The target is the Ecp2 effector protein domain-containing protein from Tuberaceae, possibly just one domain of it.

Target sequence: MKFLLPIFLILPSITALPPQQVPLRSSGKTSNNTYCATTPESPYYYQARGAASIVTNVFGDKPCLQSSLSQCTSLLKWGSAEIGICGERGYEITCTEVGKYVRSIMEDCKEWVEYRFVTEGLWATNGKPGDEDFRGVFLYHT

Starting minibinder: DEEEFILVWFLSKAMGLPGNYLLEVWKEYRERQKEKGNKELTEEEMIKEIEEVIKEVSEEIKKEEKQ

The predicted pose of the binder on its target:
């Protein structure tokens, strides 16, 4: 496991970071495509699951489009969960496909905190974050 | 580097950055590091640089929202 704890815990301005922003043990790249960023303030697992279900079953085979001049477009906010798509403007995949990737994120990046599971991360469909041709899907806290 | 990206993610979230600007912050940070010759930074220097980028992007967002 790549561990960011020493960097995060010894930051000179660490008092400006709430304890709930400290990375959990699943942080970092966990597979070929998944980047986990789960913290105690991350989306609740069941709200992320609900968001993925909406994207898969309600939006369905409609295009999920990166329509923003920035690198990412927010596709859905559901409770504490936000789903987005990243890439060049005009990049699109079906919303069913987005839901599939969100399900991978939420299962791979799931952590137990107190009385609930939380989960947060990014799935790279092409390249890695920061590449000019990067494409991916994120699961973020609203 | 994967560790740096995750750090950018955590700092961006802690500072209230909307998720759709996360990669913009990451790219700007990397561009600044390239302009400096990709010098290795201490952990403290790295966090300072990322925080500066997040603040600048956040200020740009606030300007756009007020228009």
């Amino acid at each position: 496991m790549k561990f960011l704890l020493p960097i995060f815990l010894i930051l000179p301005s660490i008092t400006a970071l709430p304890p709930q922003q400290v990375p959990l043990r699943s942080s970092g790249k966990t597979s070929n495509n998944t980047y986990c960023a789960t913290t105690p303030e991350s989306p609740y697992y069941y709200q992320a699951r609900g968001a993925a279900s909406i994207v898969t079953n309600v939006f369905g085979d409609k295009p999920c489009l990166q329509s923003s001049l920035s690198q990412c477009t927010s596709l859905l906010k559901w409770g504490s969960a936000e789903i987005g798509i990243c890439g060049e403007r005009g990049y699109e995949i079906t919303c069913t496909e987005v839901g599939k990737y969100v399900r991978s994120i939420m299962e791979d990046c799931k952590e137990w905190v107190e009385y609930r599971f939380v989960t947060e991360g990014l799935w790279a469909t092409n390249g890695k974050p920061g590449d000019e041709d990067f494409r991916g899907v994120f699961l973020y806290h609203t | 580097d994967e560790e740096e990206f995750i750090l950018v993610w955590f700092l961006s979230k802690a500072m209230g950055l909307p998720g759709n600007y996360l990669l913009e912050v990451w790219k700007e940070y990397r561009e600044r590091q390239k302009e400096k010759g990709n010098k290795e930074l201490t952990e403290e220097e790295m966090i300072k640089e990322i925080e500066e980028v997040i603040k600048e992007v956040s200020e740009e967002i606030k300007k756009e929202e007020k228009q």

All structures here are computed rather than measured, so every effect on binding is a prediction.

## Candidate 1: R30V

R30, in the binder's second helix, has no consistent contact with the target. Swapping it for valine is predicted to impair binding, and the model can no longer place the binder reliably. Contacts don't explain this, though valine's weak preference for helices could matter.

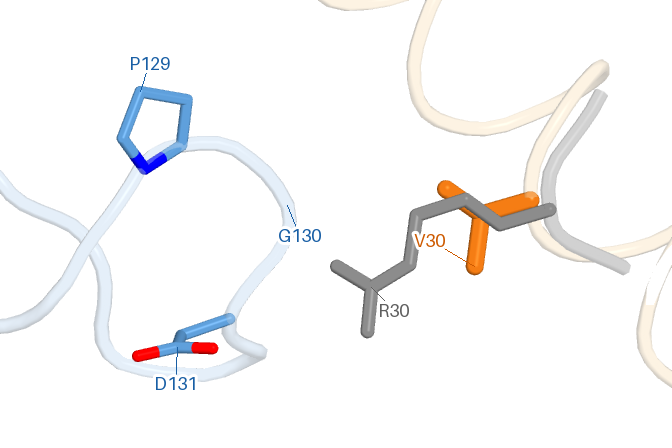
R30V overlaid on the template's pose near target P129, G130 and D131, with the old side chain gray, the new one orange and target residues blue. These views use one predicted model apiece and draw its polar contacts as dashes; some don't hold up in repeat predictions, and the text doesn't count them.

## Candidate 2: L7V

L7, in the binder's first helix, also lacks a lasting target contact. L7V is predicted to be deleterious and leaves the binding mode uncertain. With no interface contact to blame, one possibility is that the shorter, β-branched valine supports the binder's fold less well.

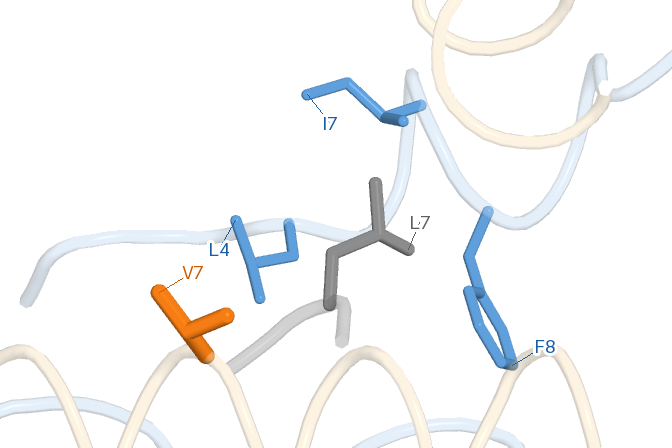
L7V overlaid on the template's pose, with target L4, I7 and F8.

## Candidate 3: L23E

The binder's L23, in helix 2, nestles among target Q71, C72, C86, P129 and F134. With glutamate there, the design is less likely to bind, by the model. No dependable pose emerges, probably because this largely nonpolar patch cannot compensate a charge for the water it loses.

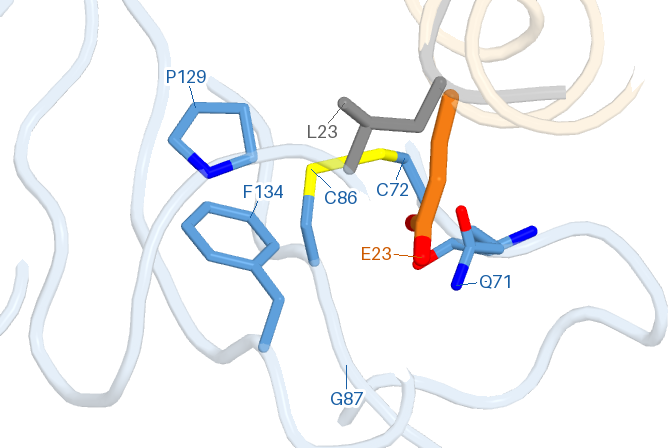
L23E overlaid on the template's pose, with target Q71, C72, C86, P129 and F134.

## Candidate 4: L23T

The same leucine, set against the target's cysteines, P129 and F134, now becomes threonine. This is predicted to impair binding, and the pose is again unresolved. Threonine is uncharged, but it is shorter and more polar than leucine, so it too probably makes a poor nonpolar filler.

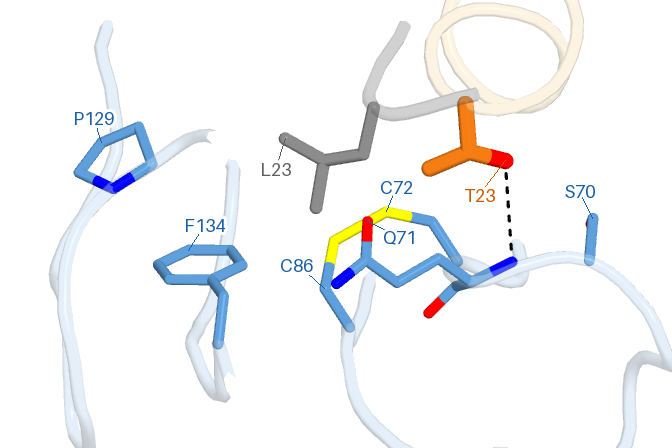
L23T with target Q71, C72, C86, P129 and F134.

## Candidate 5: R30N

Binder R30, with no regular partner on the target, is swapped for asparagine. The predicted effect is deleterious, with no trustworthy placement of the binder. Asparagine and valine both favor helices less than arginine does, and both remove its charge. Either could account for the two results, but the contacts offer no evidence.

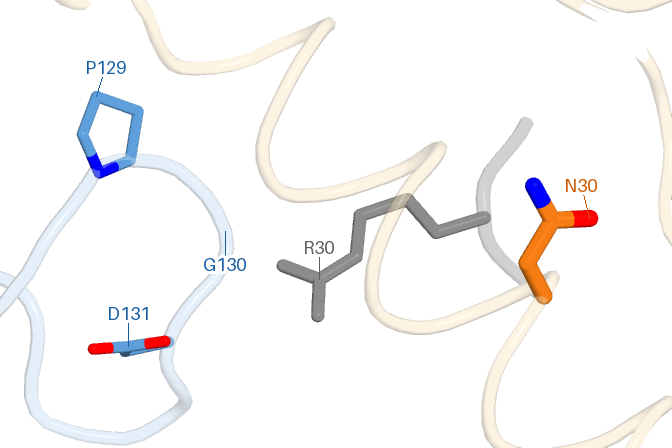
R30N overlaid on the template's pose, with target P129, G130 and D131.

## Candidate 6: E3F

E3 sits near the start of the binder's first helix and does not consistently reach the target. By the model, E3F is less likely to bind, and its docking is uncertain. The cause is unclear, although a negative charge near a helix's N-terminus is often stabilizing.

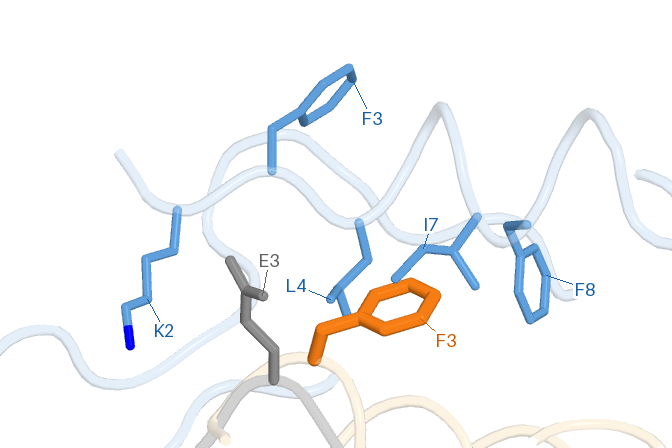
E3F overlaid on the template's pose, with target K2, F3, L4, I7 and F8.

## Candidate 7: N20V

N20, early in the binder's second helix, touches only target C72. Valine here is predicted to improve binding by a large margin.

V20 keeps C72 and extends along that target strand to T73 and S74, also reaching F138. Elsewhere, binder F5 loses its contact with target L122. A compact, branched hydrocarbon probably covers this surface better than an amide, with no polar groups to strip of water. N20V goes into the template.

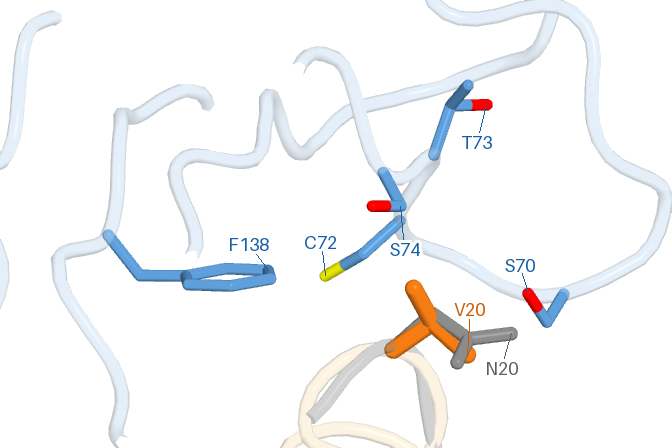
N20V with target C72, T73, S74 and F138.

## Candidate 8: F10H

In the updated template, F10 of binder helix 1 rests against target T39. The swap to histidine is predicted to be beneficial.

H10 retains T39, touches target A37 and hydrogen-bonds to the A37 backbone. Histidine still offers a flat ring, but its nitrogens can pair with exposed backbone groups, which likely suits this loop better than a purely nonpolar ring. The template now carries N20V and F10H.

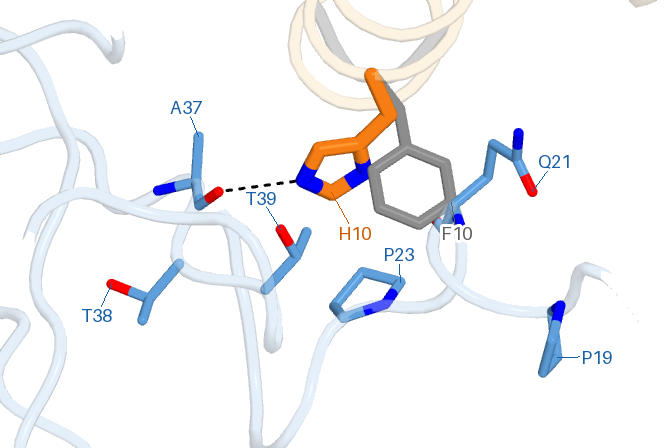
F10H with target A37, T38 and T39.

## Candidate 9: E24G

E24, in binder helix 2, only grazes target Q71. Replacing it with glycine is predicted to impair binding. The faint Q71 contact persists, and binder R30 even gains a hydrogen bond to the backbone of target P129. The cost may instead come from glycine loosening the helix that presents V20 and L23.

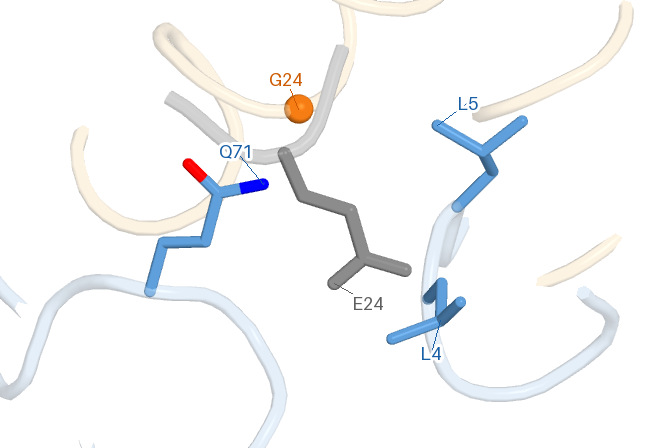
E24G with target L4, L5 and Q71.

## Candidate 10: V20T

Binder V20 lies across target C72, T73 and S74. With threonine in its place, the model finds binding less likely.

T20 touches the same residues, and binder R30 picks up a hydrogen bond to the target's P129 backbone. Threonine has nearly valine's shape, with a hydroxyl replacing a methyl, so the comparison suggests that nonpolar character matters here as well as fit.

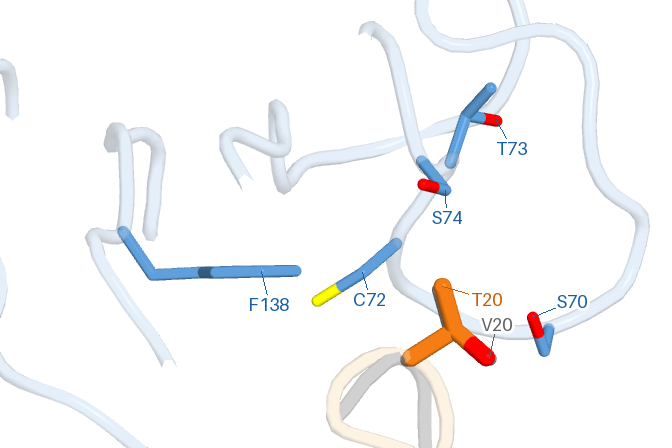
V20T with target C72, T73, S74 and F138.

## Candidate 11: L17F

L17, in the loop between the binder's first two helices, hydrogen-bonds through its backbone to target Y140. L17F is predicted to be deleterious.

The backbone bond survives, and the ring finds no target partner. Binder E24 gains a contact with target S70 and a hydrogen bond to the Q71 backbone. These changes don't explain the decline, though the bulkier side chain may sit awkwardly within the binder.

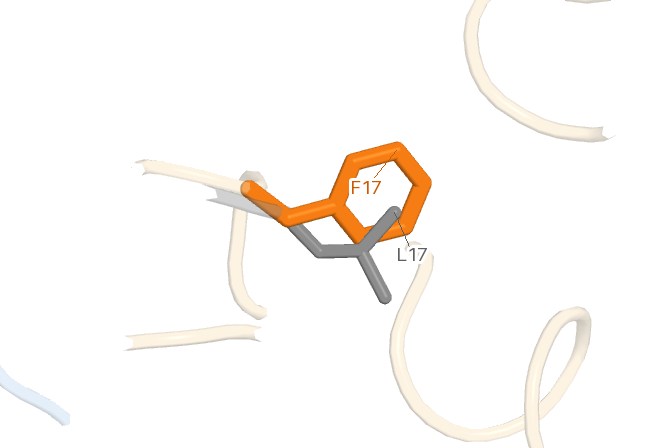
L17F, with no target residue close enough to be drawn.

## Candidate 12: L23F

Binder L23, which fills the patch formed by target Q71, C72, C86, P129 and F134, is swapped for phenylalanine. This is predicted to impair binding severely.

F23 keeps all those neighbors and adds target L122. Binder F5 also regains L122, while binder K27 loses target G130. The rigid ring may be too large, nudging the helices out of their best position. Together with the glutamate and threonine results, this suggests that the site selects for both hydrophobicity and size.

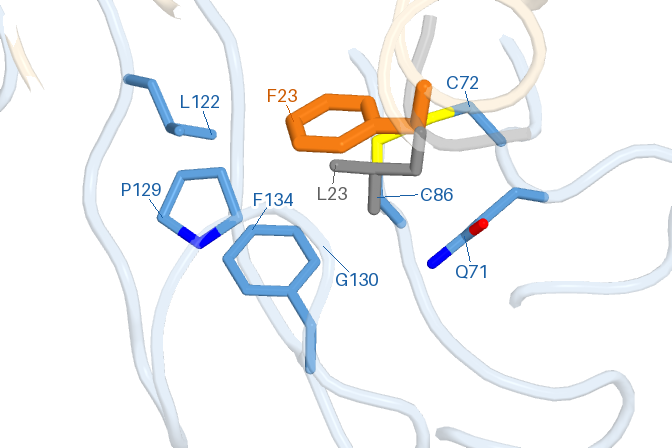
L23F with target Q71, C72, C86, L122, P129 and F134.

## Candidate 13: F5D

F5, in binder helix 1, leans against target P129. Aspartate here makes binding far less likely, by the model, and no reliable complex is found. Aromatic rings stack well against proline, whereas a short carboxylate would probably give up that packing and bring a charge to a nonpolar spot.

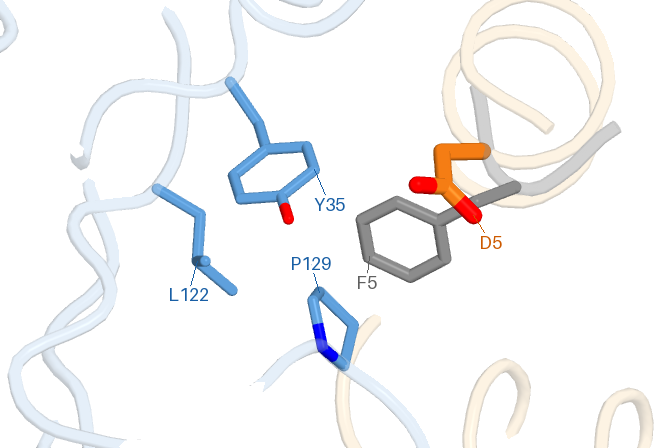
F5D overlaid on the template's pose, with target Y35, L122 and P129.

## Candidate 14: K13R

K13, in binder helix 1, forms a salt bridge with target E120, hydrogen-bonds to T39 and touches H141. Arginine is predicted to improve binding.

R13 keeps the salt bridge and the H141 contact, trades the T39 bond for one to the backbone of target E41, and adds contact with Y140. Its broad, flat guanidinium group can probably serve several polar partners while lying against nearby rings. K13R joins N20V and F10H in the template.

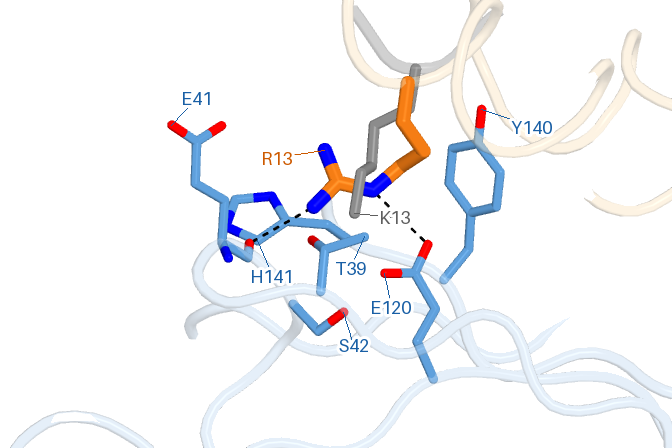
K13R with target T39, E41, E120, Y140 and H141.

## Candidate 15: V20S

Binder V20, spanning target C72, T73 and S74, becomes serine. The swap is predicted to be deleterious.

S20 retains C72 and makes a backbone hydrogen bond to target S70, which binder Y21 now touches too, but T73 and S74 are lost. Like asparagine, serine is polar and covers less of the strand, which likely outweighs the added bond.

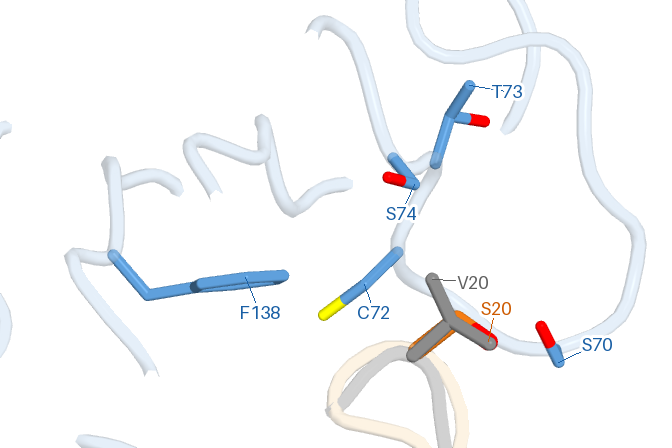
V20S with target S70, C72, T73 and S74.

## Candidate 16: R13A

Binder R13 pairs with target E120, bonds to the E41 backbone and lies against Y140 and H141. Trimming it to alanine is predicted to impair binding.

A13 holds only Y140, by direct contact and a backbone hydrogen bond, while binder K27 gains a hydrogen bond to target Q71. Neither seems to replace the reach and charge that lysine and arginine both supply.

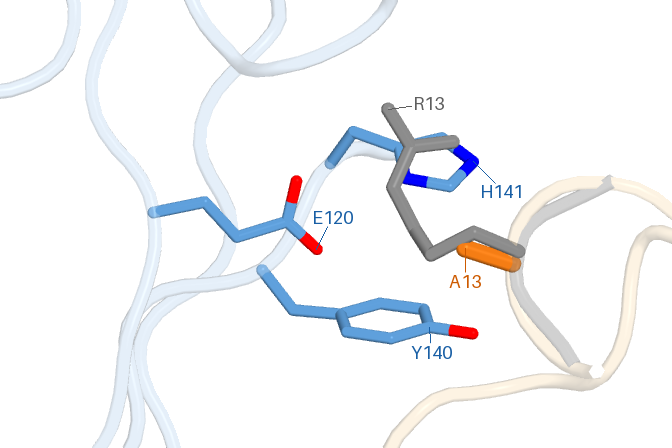
R13A with the old binder overlaid on the new pose, alongside target E120, Y140 and H141.

## The resulting design

The best design overall is candidate 14, which combines N20V, F10H and K13R. It is predicted to be far more likely to bind than the starting design, and its interface is modeled with confidence.

Final minibinder: DEEEFILVWHLSRAMGLPGVYLLEVWKEYRERQKEKGNKELTEEEMIKEIEEVIKEVSEEIKKEEKQ

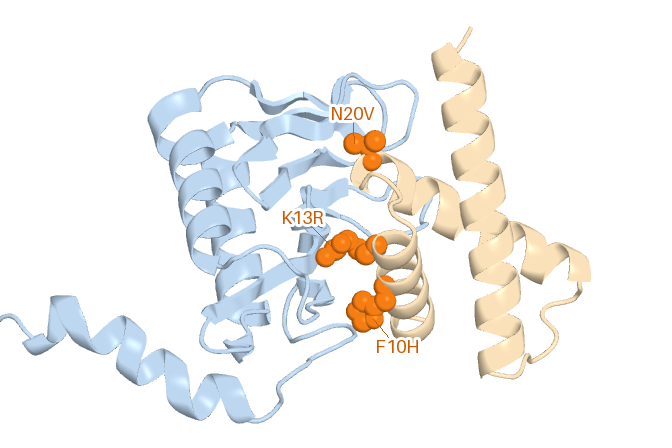
The whole final complex, with the target pale blue, the binder pale orange and the side chains that differ from the start as orange spheres.

## What the target wants

On binder helix 2, the predictions favor medium-sized aliphatic side chains: valine at position 20 against target C72 to S74, and leucine at 23 among target C72, C86, P129 and F134. On helix 1, they favor phenylalanine at 5 against target P129, a hydrogen-bonding ring at 10 for the target's A37 backbone, and a long, positive side chain at 13, preferably arginine, for target E120.

Other binder residues support the modeled interface but were never swapped. W9 lies among target A37, E120, G121, L122 and Y140 and hydrogen-bonds to E120, while W26 rests against target P129 and bonds to its backbone. K27 forms a salt bridge with target E132, E2 meets target K29 and Y35, and I6 touches target A37.

The predictions argue against polar residues at binder positions 20 and 23, aromatic bulk at 17 and 23, aspartate at 5 and truncation at 13. They also favor keeping E3, L7, E24 and R30, even though these make little or no lasting contact with the target. Extra contacts alone are a poor guide, since several candidates gain them and are still predicted to bind less well.